A phenylalanine on a loop, with binder residues gathered around it, is the landmark of this site on a PqqD family protein from Bacteroidales. All structures and binding effects described here are computed, and none has been measured.

Target sequence: MKIADGFKLREICGEYVVVPEDARLVNFNKMLSLNGTAAFLWKSVCDKEFELDTLADLLVEEYEIDRKIALSDARALLDKWIEIGVIVD

Starting minibinder, 76 residues: QNYIELDEALALGPDEDEVREALRLWQRIAREEQGEKDGFAYSLSIDPSDEELRKKARQAAMMIIGYLFKKELENQ

Predicted starting complex, target first:
Amino acid sequence: MKIADGFKLREICGEYVVVPEDARLVNFNKMLSLNGTAAFLWKSVCDKEFELDTLADLLVEEYEIDRKIALSDARALLDKWIEIGVIVD
Amino acid sequence: QNYIELDEALALGPDEDEVREALRLWQRIAREEQGEKDGFAYSLSIDPSDEELRKKARQAAMMIIGYLFKKELENQ
């Protein structure tokens, strides 16, 4: 799977948001607010093919957390990204 | 309507303090709809279930979008 074209991660007031890129009309249901950890994952995979294990492995490597926790958080995060339609095959 | 016209958002011209408050409101609305969640990595989104929340979410999004795209234009 991959992140769809036309979405850009932005920093605003020390926070992270994903917004549609360069659009005259913006659907605000397609906006995301990300915590720092989620923003790291977005940056790491925004231009390539990835899968759930890709996200979990990045969390374990960068943050040294238990892999079971990493898989659970990666699953929930990815389910959100699929739900709002920023993921494509 | 869940759509924002970019020209309208740019015309608001919010300052950093106004955008900070808009972002906090947007995040609060998102958490209320989804419930608070613990997690090491998470994302929030908004799909307002009633008209009052939708209006607030739209206004907050307009301020956020207007600020971000204004800064992008200034950097080009």

The binder's short N-terminal strand pairs with the target backbone leading up to that phenylalanine, Phe28. Its second and third helices cover target Ile12, Val19 and Met31, and the loop between them runs along target Ser33 and Asn35. Each mutant is built on the reference, the best design so far, and its changes are kept only if predicted binding improves.

In the Gly39Lys, Tyr42Phe, Leu44Ile mutant, predicted binding is weaker than in the starting reference. All three changes lie in the binder's loop. Positions 42 and 44 keep their backbone hydrogen bonds to target Asn35 and Ser33, while Lys39 rests against target Asp73 and Ala76. Losing glycine's flexibility may strain the loop, but the contacts show no clear cause.

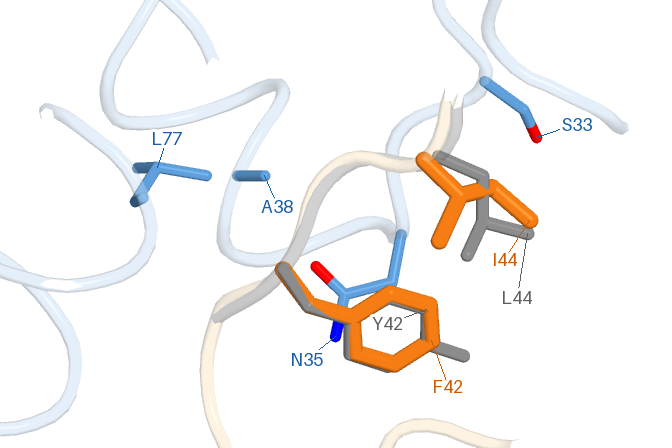
Tyr42Phe and Leu44Ile near target Ser33 and Asn35, with old side chains gray, new ones orange and target residues blue. The close-ups each come from a single predicted structure, whose polar contacts are dashed; the text follows the consensus of the predictions, so the two can differ.

For the Leu25Glu, Trp26Phe, Arg54Ala mutant, predicted affinity is higher, and it becomes the reference. On the binder's second helix, the smaller Phe26 ring still covers target Met31 and Ser33 but gives up Leu32, and Glu25 makes no lasting contact. On the third helix, position 54 still only grazes target Phe28, though binder Ala57 now meets that ring. The helices may fit more closely, but no single change can be credited.

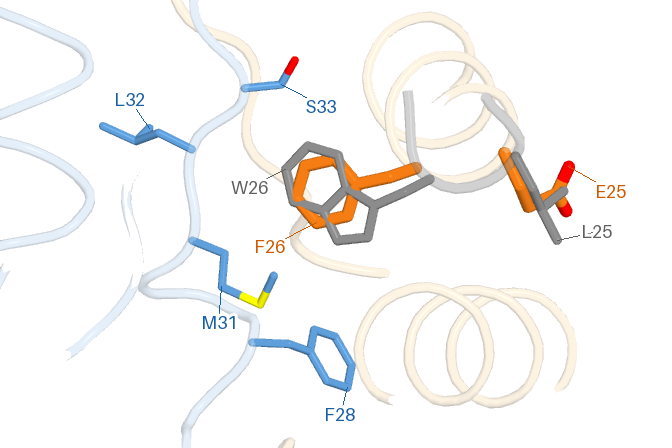
Trp26Phe and Leu25Glu, with target Phe28, Met31, Leu32 and Ser33.

The next changes are Ile4Asp, Ser45Leu and Ile64Val, and the computed verdict is strongly destabilizing for binding. Binder Ile4 lies against target Phe28 and pairs with the Val26 backbone. Aspartate does neither, and binder Asn2 also lets go of Phe28, suggesting that charge suits this spot poorly. In the loop, Leu45 trades a hydrogen bond to target Lys80 for packing, while Val64 still reaches target Met31.

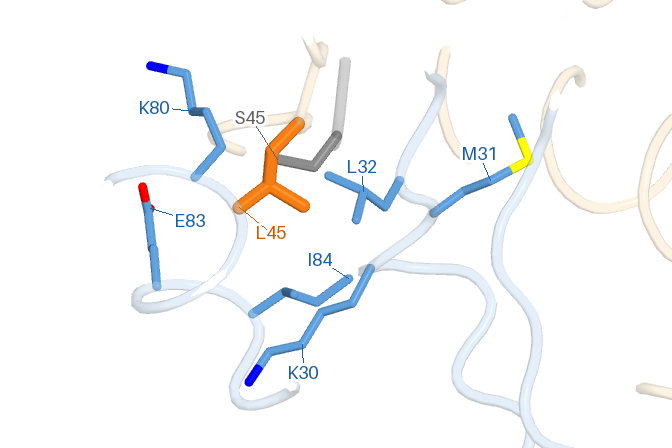
Ser45Leu, with target Lys30, Lys80, Glu83 and Ile84.

The complex with the Leu68Ile, Glu72Asp mutant is predicted to hold more tightly, so both third-helix changes join the reference. Ile68 keeps leucine's packing against target Arg10, Ile12 and Val19, though a backbone hydrogen bond to Arg10 goes. Binder Glu72, paired with Arg10 at the start, sits near the like charge of target Asp22 in the outgoing reference. The shorter Asp72 restores the salt bridge, a plausible but untested source of the gain.

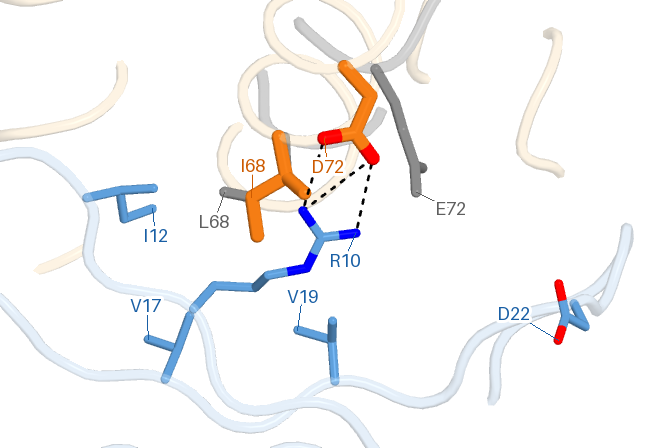
Leu68Ile and Glu72Asp, with target Arg10, Ile12, Val19 and Asp22.

With Leu23Val and Gln27Tyr, the binder is expected to rank far below the reference. On the second helix, Val23 still touches target Ile12 and Glu15. Binder Gln27 hydrogen-bonds to target Glu15 and Ser33, whereas tyrosine merely leans on Ser33. A flexible amide probably serves these polar partners better than a bulky ring.

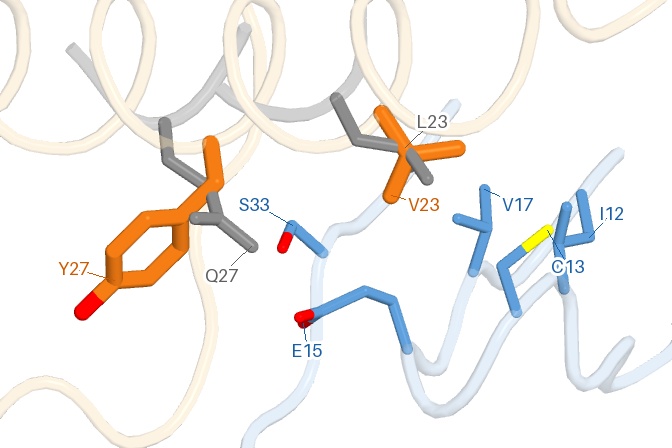
Leu23Val and Gln27Tyr, with target Ile12, Glu15 and Ser33.

Introduced together, Phe26Ser and Phe40Thr are a large setback for predicted binding. Ser26 loses the ring's contacts with target Met31 and Ser33, and binder Ala61 also leaves Met31. Thr40 keeps the contacts of that loop position and adds a hydrogen bond to target Asp73, so uncovering the nonpolar methionine seems the likelier cause.

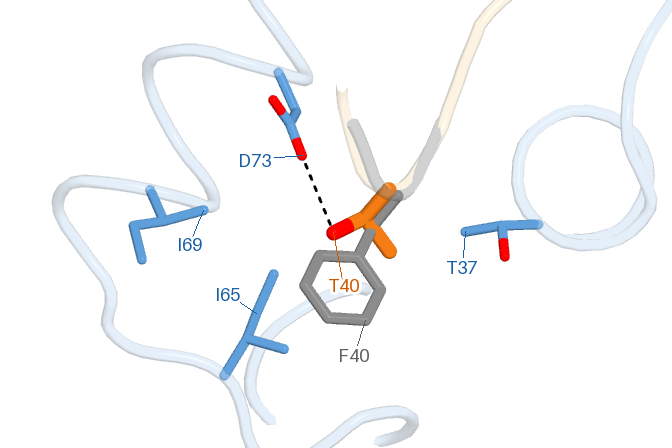
Phe40Thr, with target Thr37, Ile65 and Asp73.

In the Arg20Glu, Arg58Lys mutant, the modelled association is much weaker than in the reference. Binder Arg20, on the second helix, hydrogen-bonds to the backbone of target Cys13. Glutamate, which has no donor group, keeps only the packing. Lys58 stays against target Phe28, but binder Asn2 comes away from Phe28 and Asn29, so either region could be responsible.

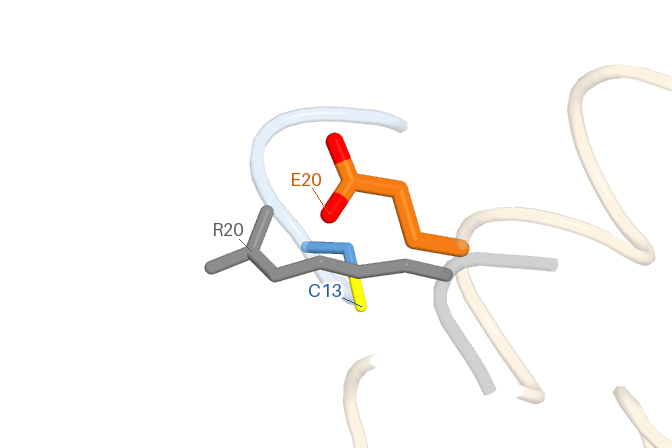
Arg20Glu, with target Cys13.

For the Asn2Lys, Arg20Tyr mutant, computed affinity is far lower. Binder Asn2 holds target Phe28 and Asn29, while lysine bonds instead to the backbone of target Arg24, and binder Ile4 and Leu6 lose their backbone pairing. Tyr20 also lacks the hydrogen bond to target Cys13. Both the displaced strand and that missing bond may contribute.

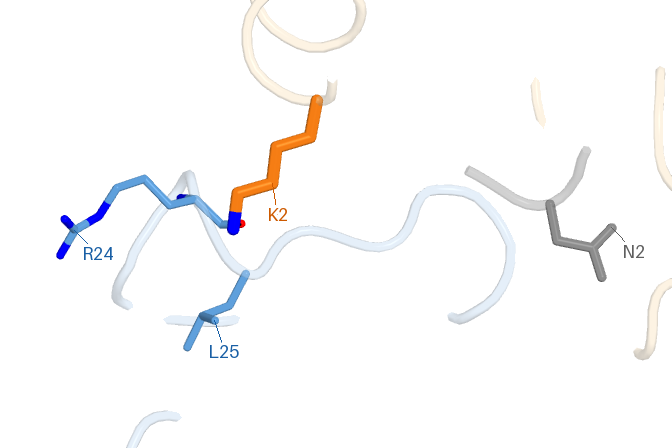
Asn2Lys near target Arg24 and Leu25, with the old binder laid onto the new pose.

For Ile4Gly, Arg20Gln and Ala61Glu, the predicted verdict is severely destabilizing for binding. Gly4 loses hold of target Val26 and Phe28, and Gln20 touches target Cys13 without a hydrogen bond. On the third helix, Ala61 fits against target Phe28 and Met31, which glutamate only brushes. That nonpolar space probably favors something small and uncharged.

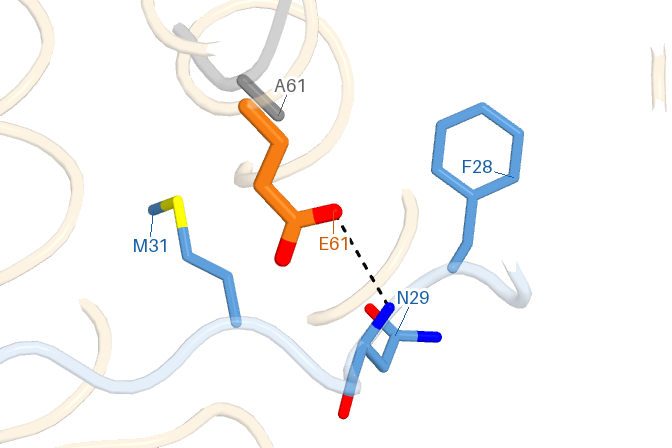
Ala61Glu, with target Phe28, Asn29 and Met31.

The complex with the Phe40Tyr, Ile46Met mutant is predicted to be about as tight as the reference, so neither change is kept. Tyr40 preserves the backbone hydrogen bonds and stays on target Ile65, exchanging packing on Thr37 for Ile69. Met46, like isoleucine, touches target Phe28 and bonds through its backbone to Asn29. The loop appears to accommodate both.

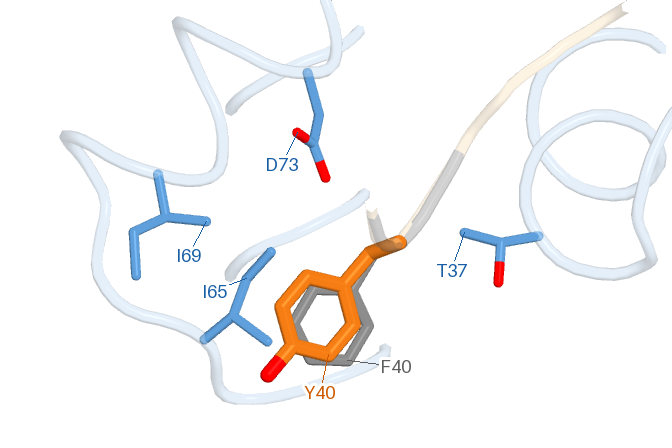
Phe40Tyr, with target Thr37, Ile65 and Ile69.

With Ser45Leu and Ile46Phe, the binder is predicted to fall well below the reference. Leu45 again replaces serine's hydrogen bond with packing against target Lys80, Glu83 and Ile84. Phe46 still meets target Phe28 but loses the backbone bond to Asn29. Extra nonpolar bulk seems a poor substitute for this loop's hydrogen bonds.

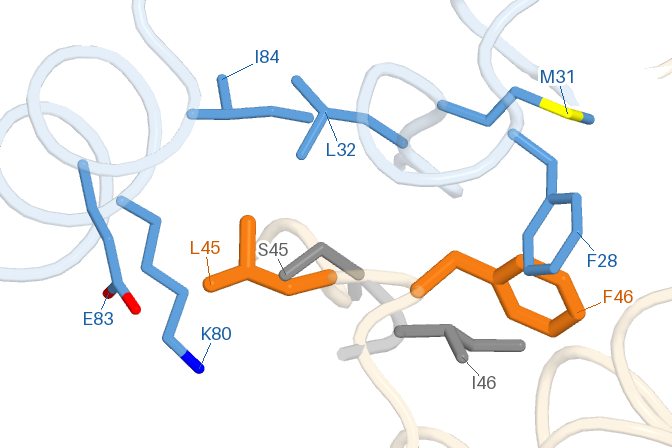
Ser45Leu and Ile46Phe, with target Phe28, Lys80, Glu83 and Ile84.

Introduced into this binder, Phe40Leu, Lys70Arg and Lys71Arg are neutral for modelled binding, and the reference stands. Leu40 keeps the backbone bonds and lies against target Thr37, Tyr63 and Ile65, suggesting that a ring is unnecessary here. Both third-helix arginines conserve the charge, and their only contact is a glancing one between Arg71 and target Ile12.

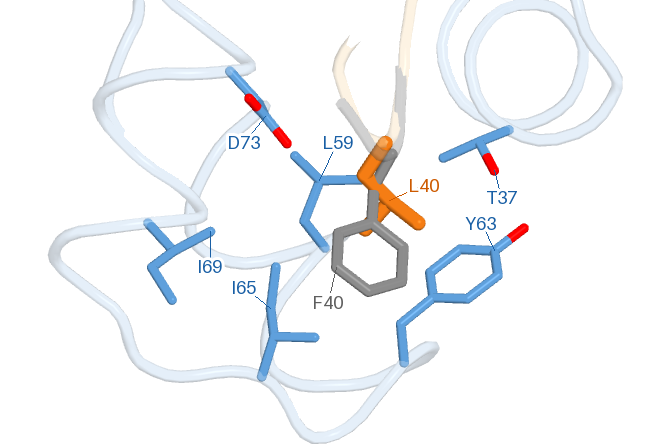
Phe40Leu, with target Thr37, Tyr63 and Ile65.

In the Leu44Gln, Asp47Ile mutant, the hold on the target is predicted to be weaker. Gln44 retains the backbone pairing with target Ser33, and position 47 only skims target Asn29 before and after. The contacts do not explain this loss, although swapping polar and nonpolar side chains could alter the loop's preferred shape.

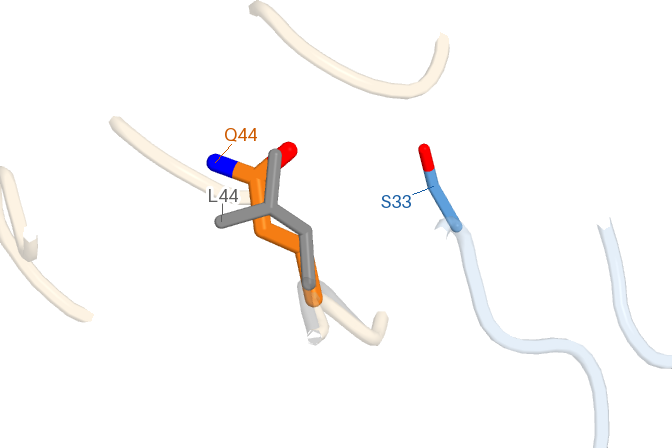
Leu44Gln, with target Ser33.

For the Tyr42Glu, Ala54Gly mutant, expected affinity is similar to that of the reference, which stays. Binder position 42 bonds to target Asn35 through its backbone, which may be why glutamate can stand in for an aromatic ring. Gly54, like alanine, remains at the fringe of target Phe28.

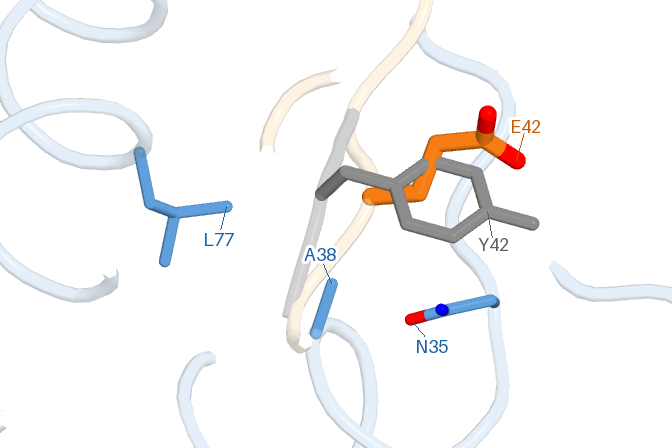
Tyr42Glu, with target Asn35, Ala38 and Leu77.

The changes Gln1Asp and Asp7Met are computed to be strongly destabilizing for binding. The original residues make only faint contact with target Phe28 and Arg24, respectively, and their replacements make nothing lasting. Between them, however, binder Asn2 moves from the backbone of target Phe28 to that of Val26, and binder Tyr3 from target Asn27 to Arg24. These flanking positions may help keep the strand aligned.

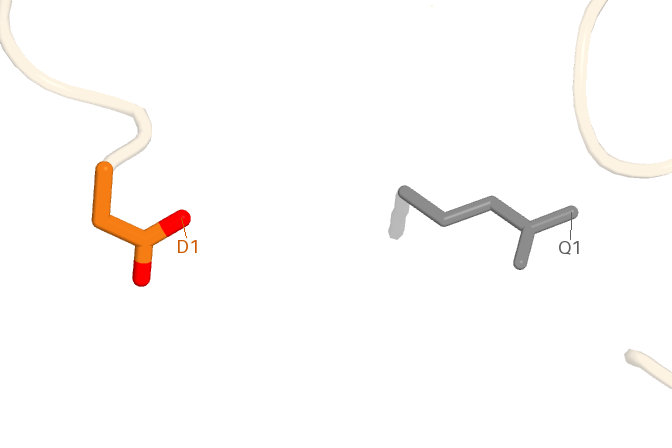
Gln1Asp, with the old binder laid onto the new pose and no target residue near enough to draw.

The complex with the Ile4Val, Phe26Asp mutant is predicted to be far looser than the reference. The binder cannot be placed reliably, so its new contacts are unknown. Valine shortens the side chain that meets target Phe28, and aspartate puts a charge where a ring covers target Met31, so two nonpolar patches may suffer at once.

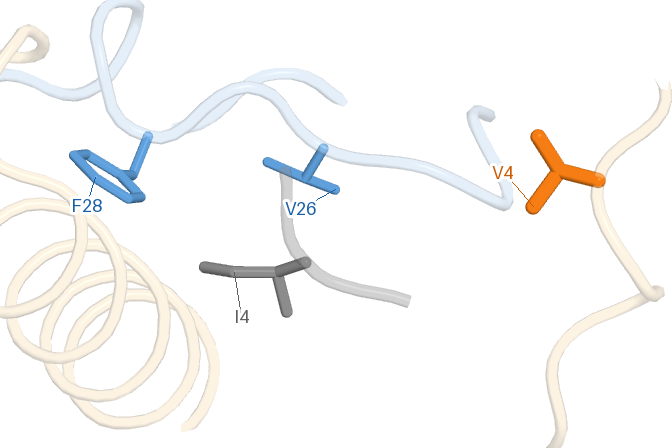
Ile4Val near target Val26 and Phe28, with the mutant laid onto the earlier design's pose.

With Gln34Arg and Ile68Tyr, the design is expected to rank far behind the reference as a binder. On the second helix, Gln34 hydrogen-bonds to target Lys80. Arginine gains a salt bridge with target Glu83 but brings a positive charge beside that lysine. Tyr68 keeps isoleucine's packing partners and adds a bond to the backbone of target Glu11, yet binder Asn2 releases target Phe28. The repulsion and the loosened N-terminus may outweigh the new bonds.

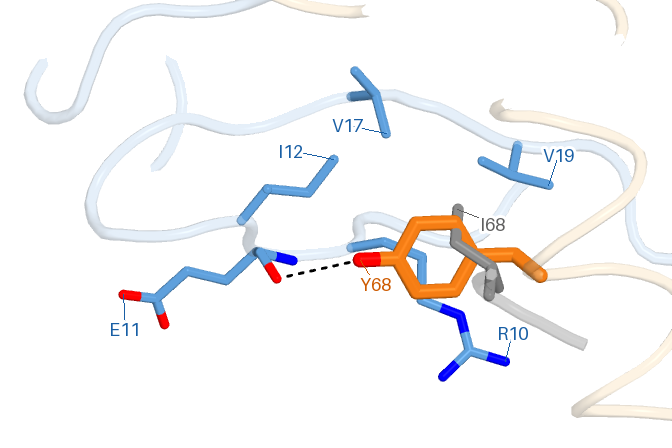
Ile68Tyr, with target Arg10, Glu11, Ile12 and Val19.

Together, Phe40Leu, Tyr42Glu and Ser43Ala are neutral for predicted binding and are not carried forward. Leu40 and Glu42 preserve the loop's backbone bonds to target Asn35, Thr37 and Asp73. Ala43 gives up serine's hydrogen bond to target Trp81 and touches Lys80, while binder Ala41 reaches target Leu77. That bond appears either dispensable or offset by the new packing.

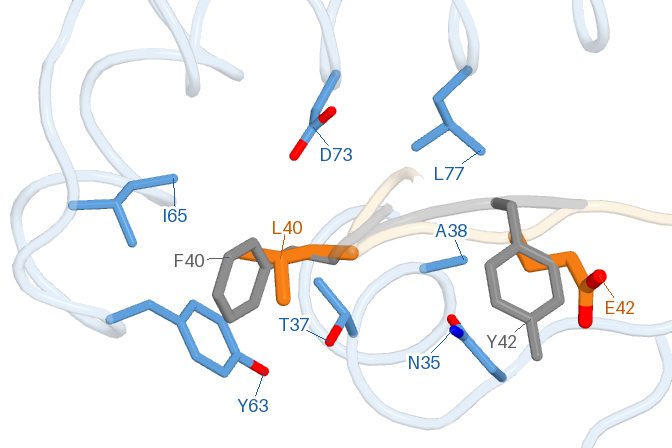
Phe40Leu and Tyr42Glu, with target Asn35, Thr37, Tyr63, Ile65 and Asp73.

The best design overall carries Leu25Glu, Trp26Phe, Arg54Ala, Leu68Ile and Glu72Asp. It is predicted to bind better than the starting design, and its interface is modelled with confidence.

Final sequence: QNYIELDEALALGPDEDEVREALREFQRIAREEQGEKDGFAYSLSIDPSDEELAKKARQAAMMIIGYIFKKDLENQ

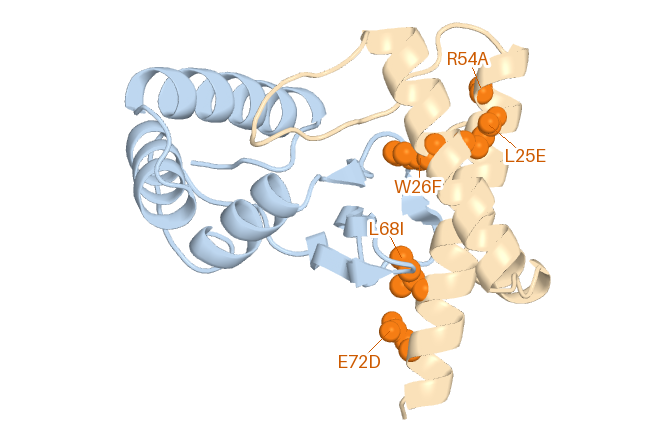
The whole final complex, with the target pale blue, the binder pale orange and side chains that differ from the start as orange spheres.

The predictions favor a binder that surrounds target Phe28 and Met31 with nonpolar surface: isoleucine at binder position 4, phenylalanine at 26, a small residue at 61 and aliphatic side chains at 46, 64 and 65. They also favor an N-terminus that keeps Asn2, Ile4 and Leu6 paired with the target backbone. Along the third helix, the preferred combination is isoleucine at 68 over target Ile12 and Val19, with aspartate at 72 facing target Arg10.

The favored polar partners are binder Arg20 for the target's Cys13 backbone, Gln27 for its Glu15 and Ser33, and Gln34 and Ser45 for its Lys80. The binder's loop attaches largely through backbone bonds and accepts phenylalanine, tyrosine or leucine at 40 and tyrosine or glutamate at 42, though Gly39, Leu44 and Asp47 are safer left alone.

Because the changes come in groups, each single-position preference is an inference. With that limit, the predictions argue against acidic residues at binder positions 4, 26 and 61, positive charge beside target Lys80, bulky replacements for hydrogen-bonding side chains, and any change that shifts the N-terminal strand.